Designing a minibinder against a Gfo/Idh/MocA family oxidoreductase

The starting design is a 66-residue minibinder that lays a helix and a strand against a Gfo/Idh/MocA family oxidoreductase from unclassified Caldilineaceae. All structures and binding effects described here are inferred by computation, not observed.

Target: MTLRAGIVGCGGISRAHATAYANLEGVTLSALCDINPKALNTRADEHDVSARYTDYEKMFRQEELDVISVCTHAPLHGPVAIAAARHGVNVLSEKPLSVDLQTADKMLAA

Starting design: MSEEDKEKLEYYLERLEKQEEEVQEAVKELLEKIRSNPGGVVHIEVDDSYALTDEELEELKALLNQ

A model of the two together, with the target as the first chain:
């Protein structure tokens, strides 16, 4: 069974996620979402994705996705992940706090 | 191209390669967990320490076009 993947956020970081879905067996990149139509269409054209959305809630309602990558700015990670979970969609998100957490750990160790 | 520019170029290219490796491994882990937990919703965070910002990517493109 091939899992269907989507990406929310089509900036430069999403390229690695789109490439991973294209290279791995058992998953296909089925839908893309970004509020910026230029970024959306550029990434979608690169991967021949026809299901393009500027609203991630609409994408979750209209597509039957198994997994999404959250490649947005950090404030949207929570809201998008929550919306995905409400639709039974598994989430891979960027960990924007990893640098801040590493810095905090170094300060505490001093 | 200055020595500083050459070092920055190499640094950005190494970060791109590492980020692609991290994302590929995270997707593999996620797919395995999805298959082993068919009734649940899995959330995995990828280490983005190596990710270039949009600004850094534009700078990289400029360096490559010299």
């Amino acid at each position: 069974m091939t899992l269907r993947a989507g990406i929310v956020g089509c900036g430069g970081i999403s390229r690695a996620h789109a490439t991973a879905y294209a290279n791995l067996e058992g998953v296909t990149l089925s839908a893309l979402c970004d509020i910026n139509p230029k970024a959306l269409n550029t990434r979608a054209d690169e991967h021949d994705v026809s299901a393009r959305y500027t609203d991630y809630e609409k994408m979750f309602r209209q597509e039957e996705l198994d997994v999404i990558s959250v490649c947005t700015h950090a404030p949207l990670h929570g809201p998008v992940a929550i919306a995905a979970a409400r639709h039974g969609v598994n989430v891979l998100s960027e960990k924007p706090l990893s640098v801040d957490l590493q810095t905090a750990d170094k300060m505490l160790a001093a | 191209m200055s020595e500083e520019d050459k070092e920055k170029l190499e640094y950005y290219l190494e970060r791109l390669e590492k980020q692609e490796e991290e994302v590929q491994e995270a997707v593999k882990e996620l797919l395995e967990k999805i298959r082993s937990n068919p009734g649940g919703v899995v959330h995995i965070e990828v280490d983005d320490s190596y990710a270039l910002t949009d600004e850094e990517l534009e700078e990289l493109k400029a360096l490559l076009n010299q």

The binder's first helix presents V23, V27, L30, L31 and I34 to a largely nonpolar surface that includes target L3, A16, L24, V67 and L92. Its strand pairs backbone to backbone with target V91, S93 and K95, and its second helix reaches target G12. Each variant is built on and compared with the template, the best design so far. Substitutions are always in the binder.

With V to M at position 23, L to Y at 52 and D to L at 54, predicted binding is much weaker. No reliable pose emerges. Crowding of target A16 and H17 is possible, as is loss of the hydrogen bond from binder D54 to target G12.

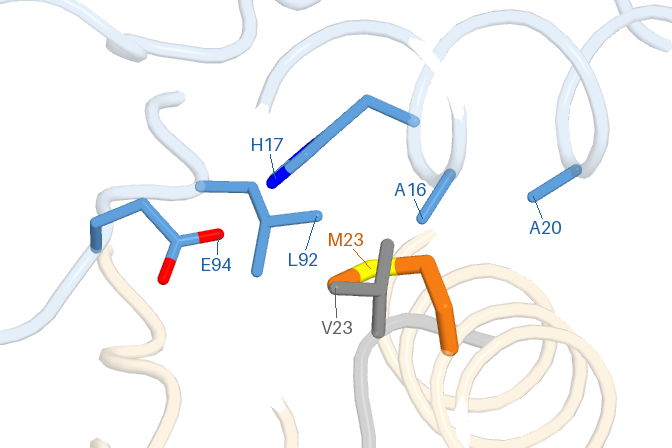
V to M at 23 near target A16 and H17, with the old side chain gray, the new orange and target residues blue. Here and below, any dashes link polar atoms that lie close in one sampled model; the description keeps to bonds found in a majority of the models.

Q to N at position 24 and V to A at 27 leave predicted binding about the same. Alanine gives up valine's packing on target A20, Y21 and L24, apparently at little cost, and position 24 stays peripheral.

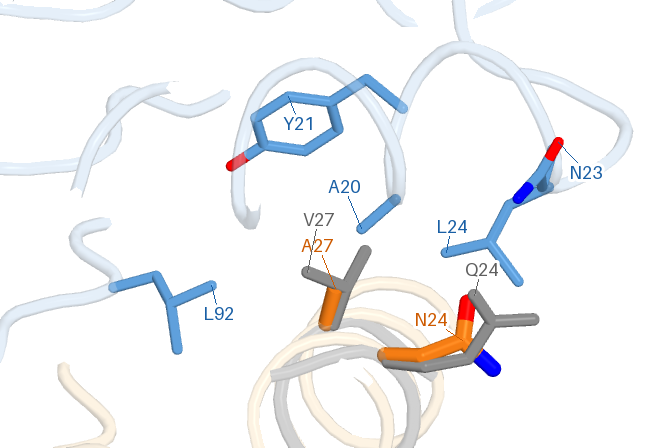
V to A at 27 and Q to N at 24, beside target A20, Y21 and L24.

A variant with L to Q at position 30 and L to H at 52 is predicted to bind worse. Glutamine keeps target L92 but loses V67, and the pose shifts, with binder H52 hydrogen bonding to target D105. A polar amide may suit this hydrophobic patch poorly.

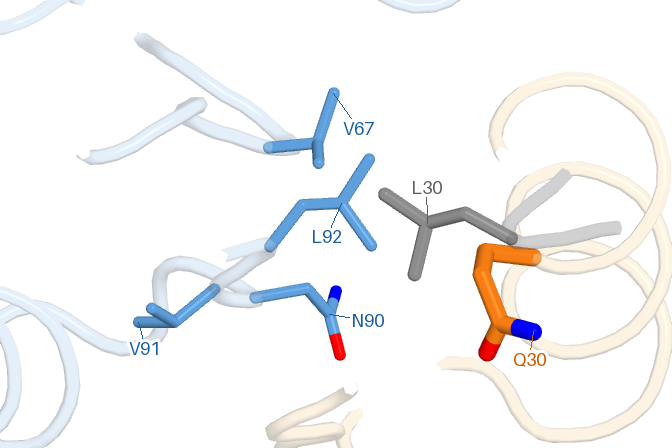
L to Q at 30, with target V67 and L92.

V to Q at position 23, I to W at 34 and H to W at 43 are together expected to hurt. All enlarge side chains already resting on the target, so crowding is plausible, but the placement is too uncertain to tell.

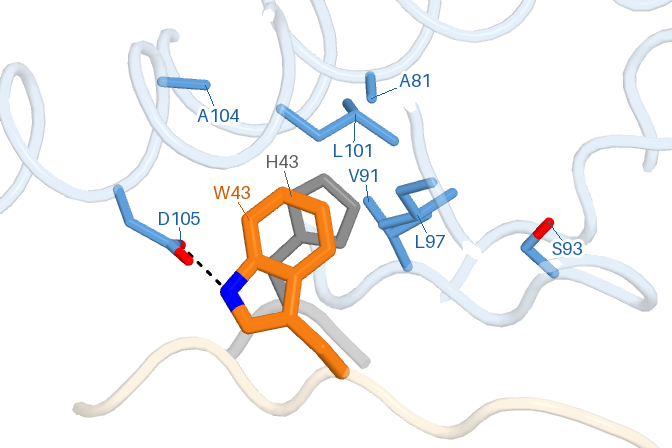
H to W at 43, near target V91 and S93.

For Q to R at position 24, V to D at 27 and E to Q at 45, the predicted effect is negative. The binder cannot be placed with confidence. A carboxylate facing target A20, Y21 and L24 is a likely liability, since burying charge costs hydration.

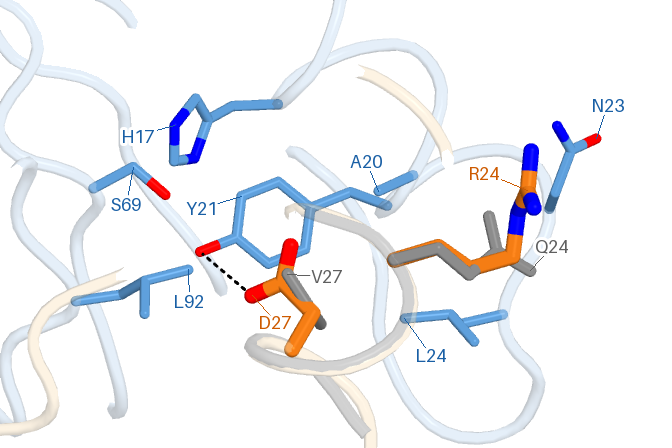
V to D at 27 and Q to R at 24, around target A20, Y21 and L24.

Pairing V to A at position 27 with H to V at 43 has no clear predicted effect. Alanine again only grazes the target. Binder V43 still packs on target V91, and the lost hydrogen bond to target S93 seems dispensable, perhaps offset by new contacts from binder E45 to target L97.

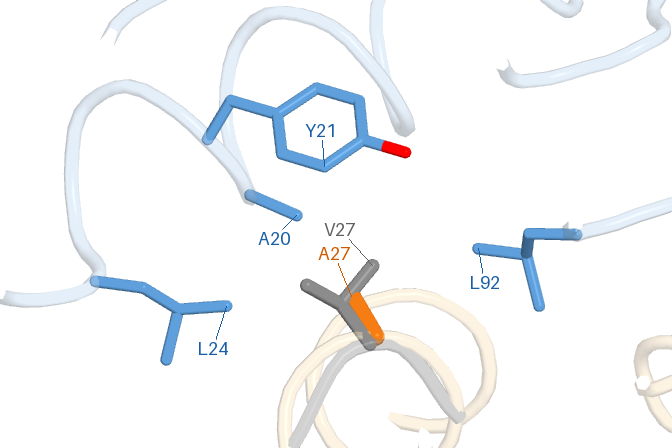
V to A at 27, facing target A20, Y21 and L24.

With Q to Y at position 19, L to D at 57 and K to M at 61, predicted binding is stronger. Where glutamine only brushed target E94, tyrosine packs on target I13 and A16 and hydrogen bonds to H17 and E94, a good use of a ring with a polar tip. Binder D57 trades packing on target G12 for a salt bridge to R15, against which the previously unengaged position 61 now packs. The set becomes the template.

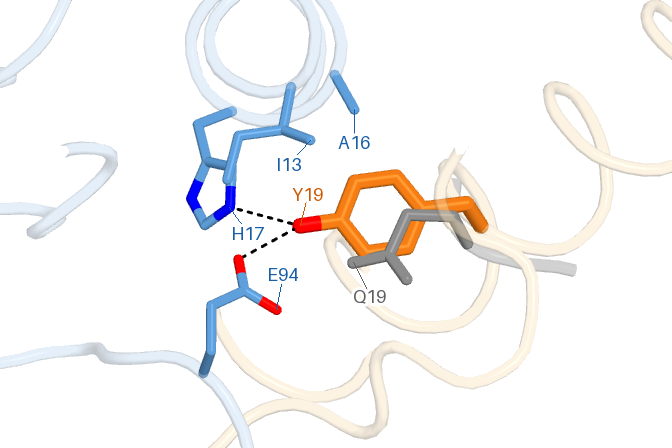
Q to Y at 19, among target I13, A16, H17 and E94.

Predicted binding holds level with V to A at position 27, L to F at 30 and V to I at 41. Phenylalanine adds target N90 and V91 to leucine's contacts, while isoleucine swaps target A85 for V89 and alanine loosens its packing. The wider coverage brings no net gain.

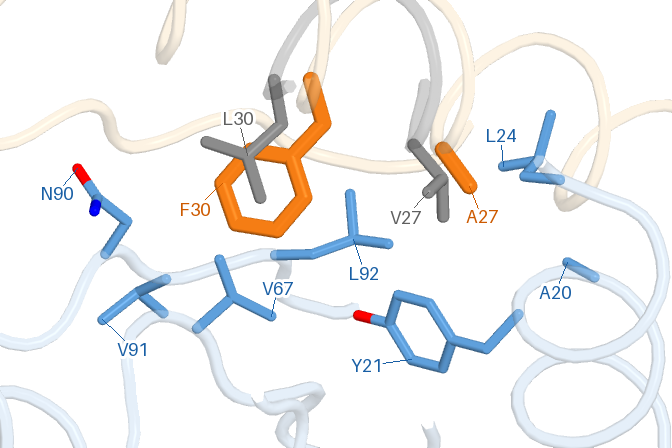
L to F at 30 and V to A at 27, with target L24, V67 and L92.

L to F at position 30, R to H at 35 and D to F at 47 have a strongly negative predicted effect. The pose shifts: binder F47, previously an unengaged aspartate, pairs with target S93 and K95, and binder V42 loses its backbone bonds. Binder H35 also drops arginine's bond to target G26. Since F30 was tolerated before, the disturbed strand pairing is a likelier cause.

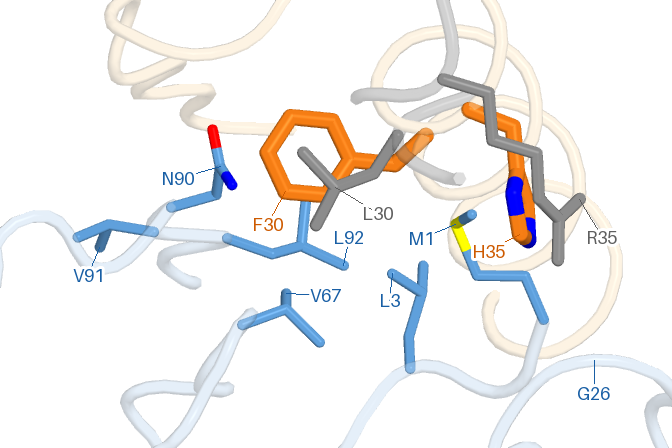
L to F at 30 and R to H at 35, near target L3, G26 and L92.

I to V at position 34, V to I at 41 and D to N at 57 make little difference to predicted binding. Valine loses target L3, isoleucine loses target A85, and asparagine abandons target R15. The salt bridge therefore appears inessential.

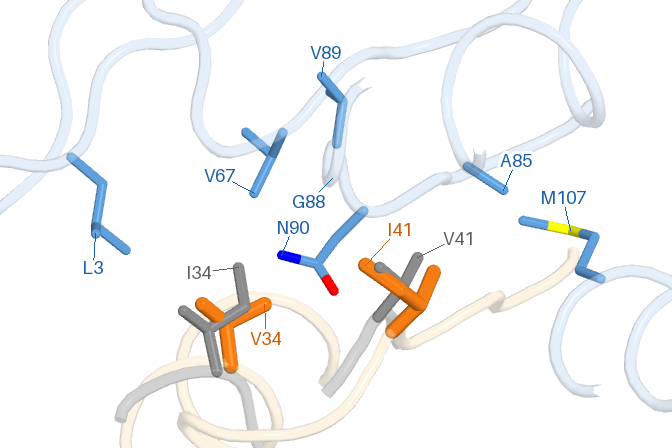
V to I at 41 and I to V at 34, by target L3, G88 and N90.

L to F at position 31 with D to Q at 57 is expected to hurt. Glutamine exchanges the salt bridge for packing on target G12. Phenylalanine gains target L3, but binder L30 loses target L92 and binder R35 loses target G26, hinting that the ring unsettles the helix.

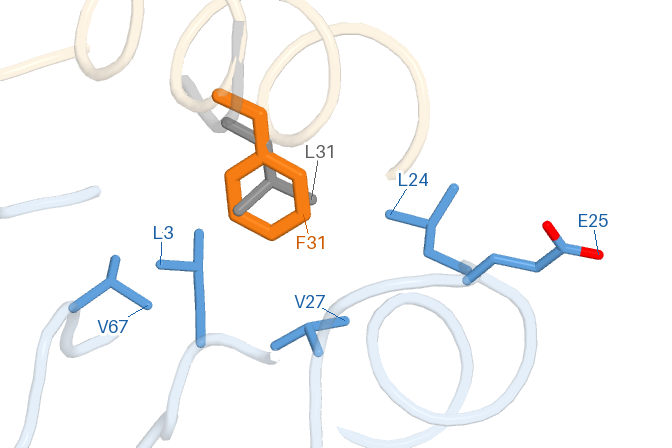
L to F at 31, near target L3 and V27.

Predicted binding is weaker with Y to E at position 19, E to D at 45 and L to M at 52. Glutamate forfeits tyrosine's hydrogen bonds and its packing on target I13, and sets a negative charge beside target E94. That seems the likeliest cause, since binder D45 gains a bond to target S93 and M52 stays marginal.

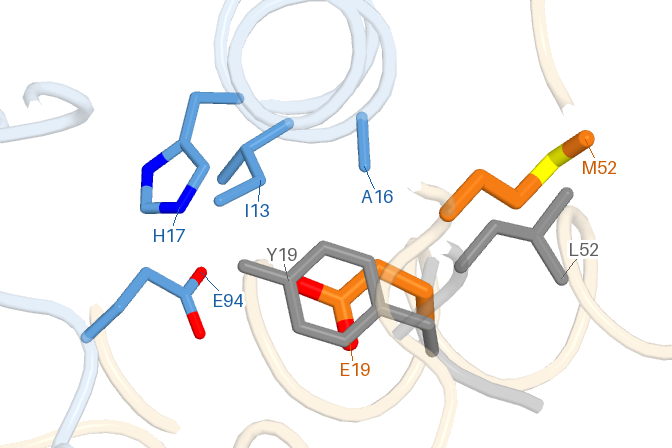
Y to E at 19 and L to M at 52, with target I13, H17 and E94.

The variant carrying V to A at position 23, Q to K at 24 and A to K at 51 is predicted to bind worse. Positions 23 and 24 keep their partners, and binder K51 gains a salt bridge to target E94. Backbone pairing between binder V46 and target K95 lapses, but it also did in a neutral variant, so the contacts leave this unexplained.

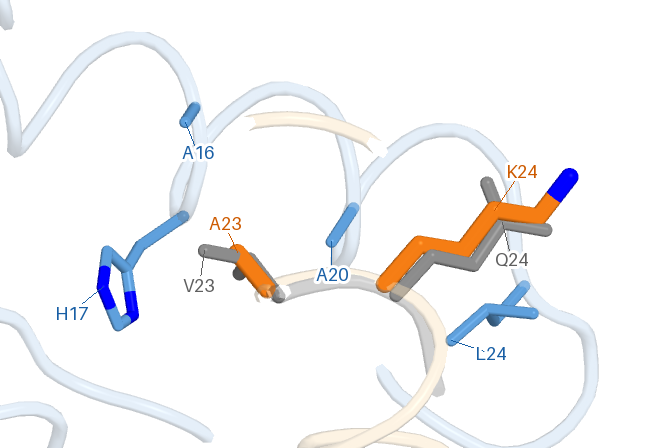
V to A at 23 and Q to K at 24, near target A16, H17 and L24.

For I to L at position 44 and D to N at 48, the predicted effect is positive. Leucine preserves the strand pairing and the packing on target L92. Asparagine still rests on target E94 but without a like charge, which plausibly relieves repulsion. Both are carried forward.

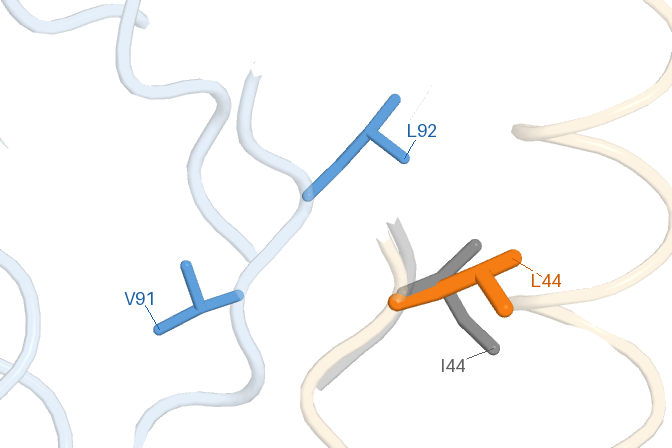
I to L at 44, alongside target V91 and L92.

E to Q at position 20, V to Q at 42 and L to Y at 60 are expected to help. Binder Q20 extends its packing from target A16 to T19, Q42 keeps the backbone bonds, and Y60 newly skims target R15. Binder L31 and R35 also settle onto target L3, suggesting a better-seated helix. This becomes the template.

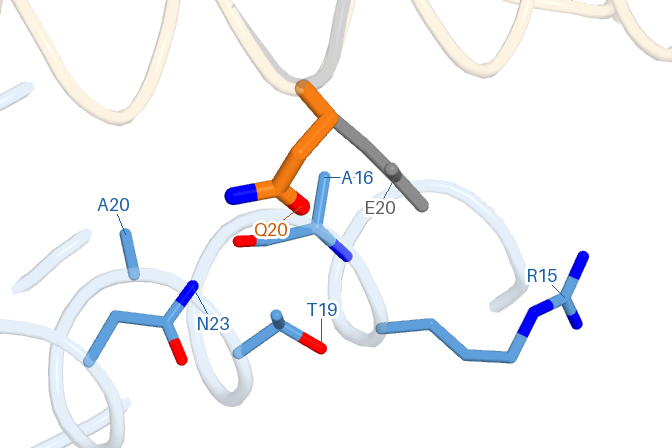
E to Q at 20, next to target A16 and T19.

With A to F at position 26, K to D at 28 and V to A at 41, predicted binding is weaker. Binder F26 and D28 keep target L92 and L24 respectively, but alanine no longer packs on target A85 and G88. Binder Q24 and V27 both lose target L24, so a looser fit may be responsible.

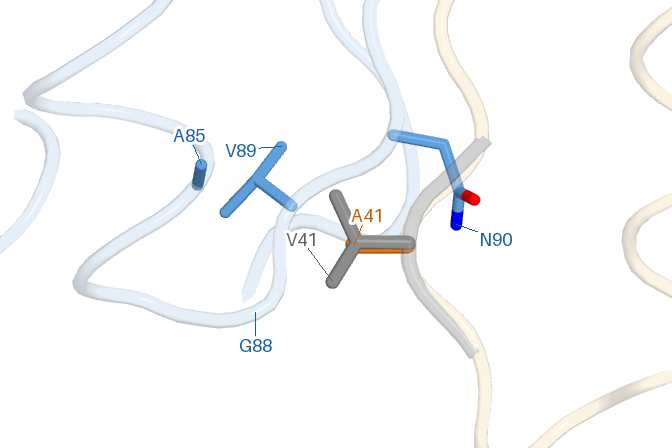
V to A at 41, opposite target A85 and G88.

The predicted effect of L to M at position 31, R to K at 35 and Y to L at 60 is negative. Methionine retains leucine's partners and adds target G26, while L60 loses only a glancing contact. Lysine reproduces neither arginine's packing on target L3 nor its hydrogen bonds to the backbone of E25 and G26, which probably matters more.

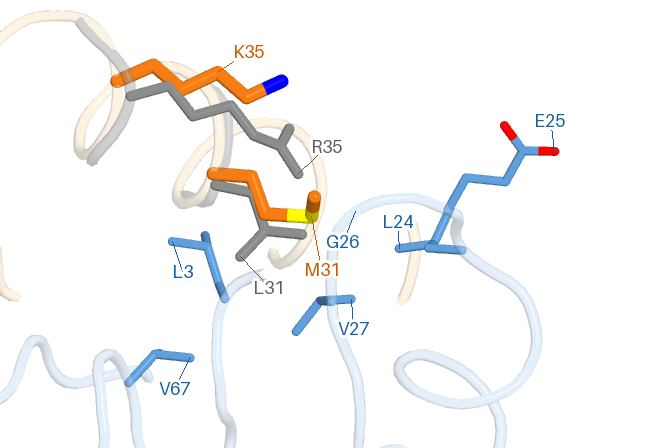
L to M at 31 and R to K at 35, near target L3, E25 and G26.

A variant with Y to K at position 19, I to Y at 34 and H to S at 43 is predicted to bind far worse. Lysine forms a salt bridge to target E94 but loses I13 and H17. Binder Y34 loses target L3 and V67, and S43 leaves target V91 and S93 for L101. An added charge pair apparently cannot repay such widespread losses.

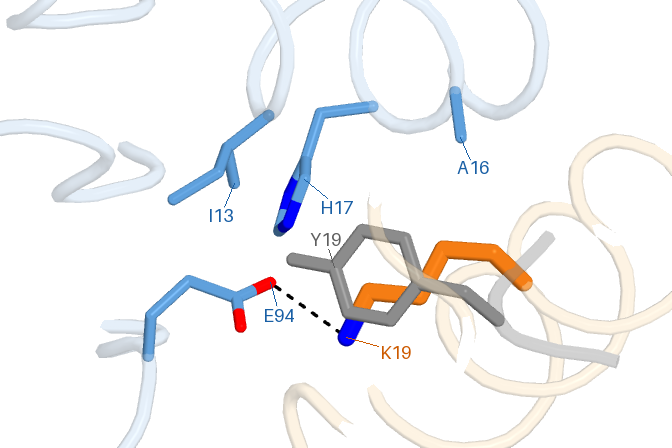
Y to K at 19, with target I13, H17 and E94.

The best design is the remaining template, which carries Y19, Q20, Q42, L44, N48, D57, Y60 and M61. It is predicted to bind far better than the start, with a confidently modelled interface.

Final design: MSEEDKEKLEYYLERLEKYQEEVQEAVKELLEKIRSNPGGVQHLEVDNSYALTDEEDEEYMALLNQ

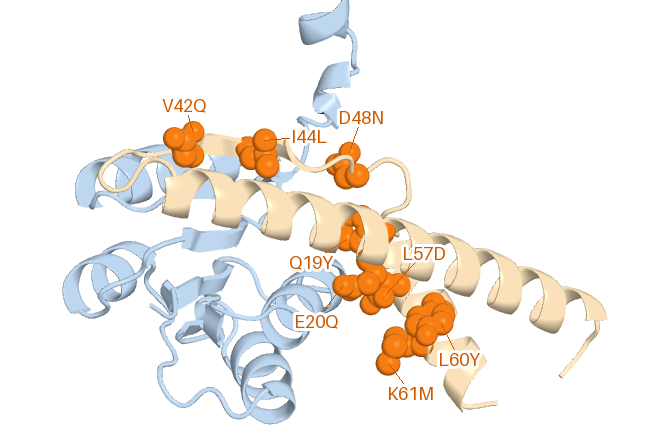
The final complex, with the target pale blue, the binder pale orange and side chains that differ from the start as orange spheres.

The predictions favor a binder whose strand stays paired with target V91, S93 and K95 and whose helix covers the adjoining nonpolar surface. That means valine at binder position 23, a small nonpolar residue at 27, leucine or phenylalanine at 30, leucine at 31, and valine or isoleucine at 34 and 41. Near target E94 they favor tyrosine at 19 and a neutral amide at 48, and at 35 an arginine reaching the target's backbone. Aspartate at 57 complements target R15 but looks optional.

They disfavor acids beside target E94, polar side chains at 27 and 30, large rings at 31 and 34, and changes that displace the strand. Every variant combines substitutions, so these preferences for individual positions remain inferences.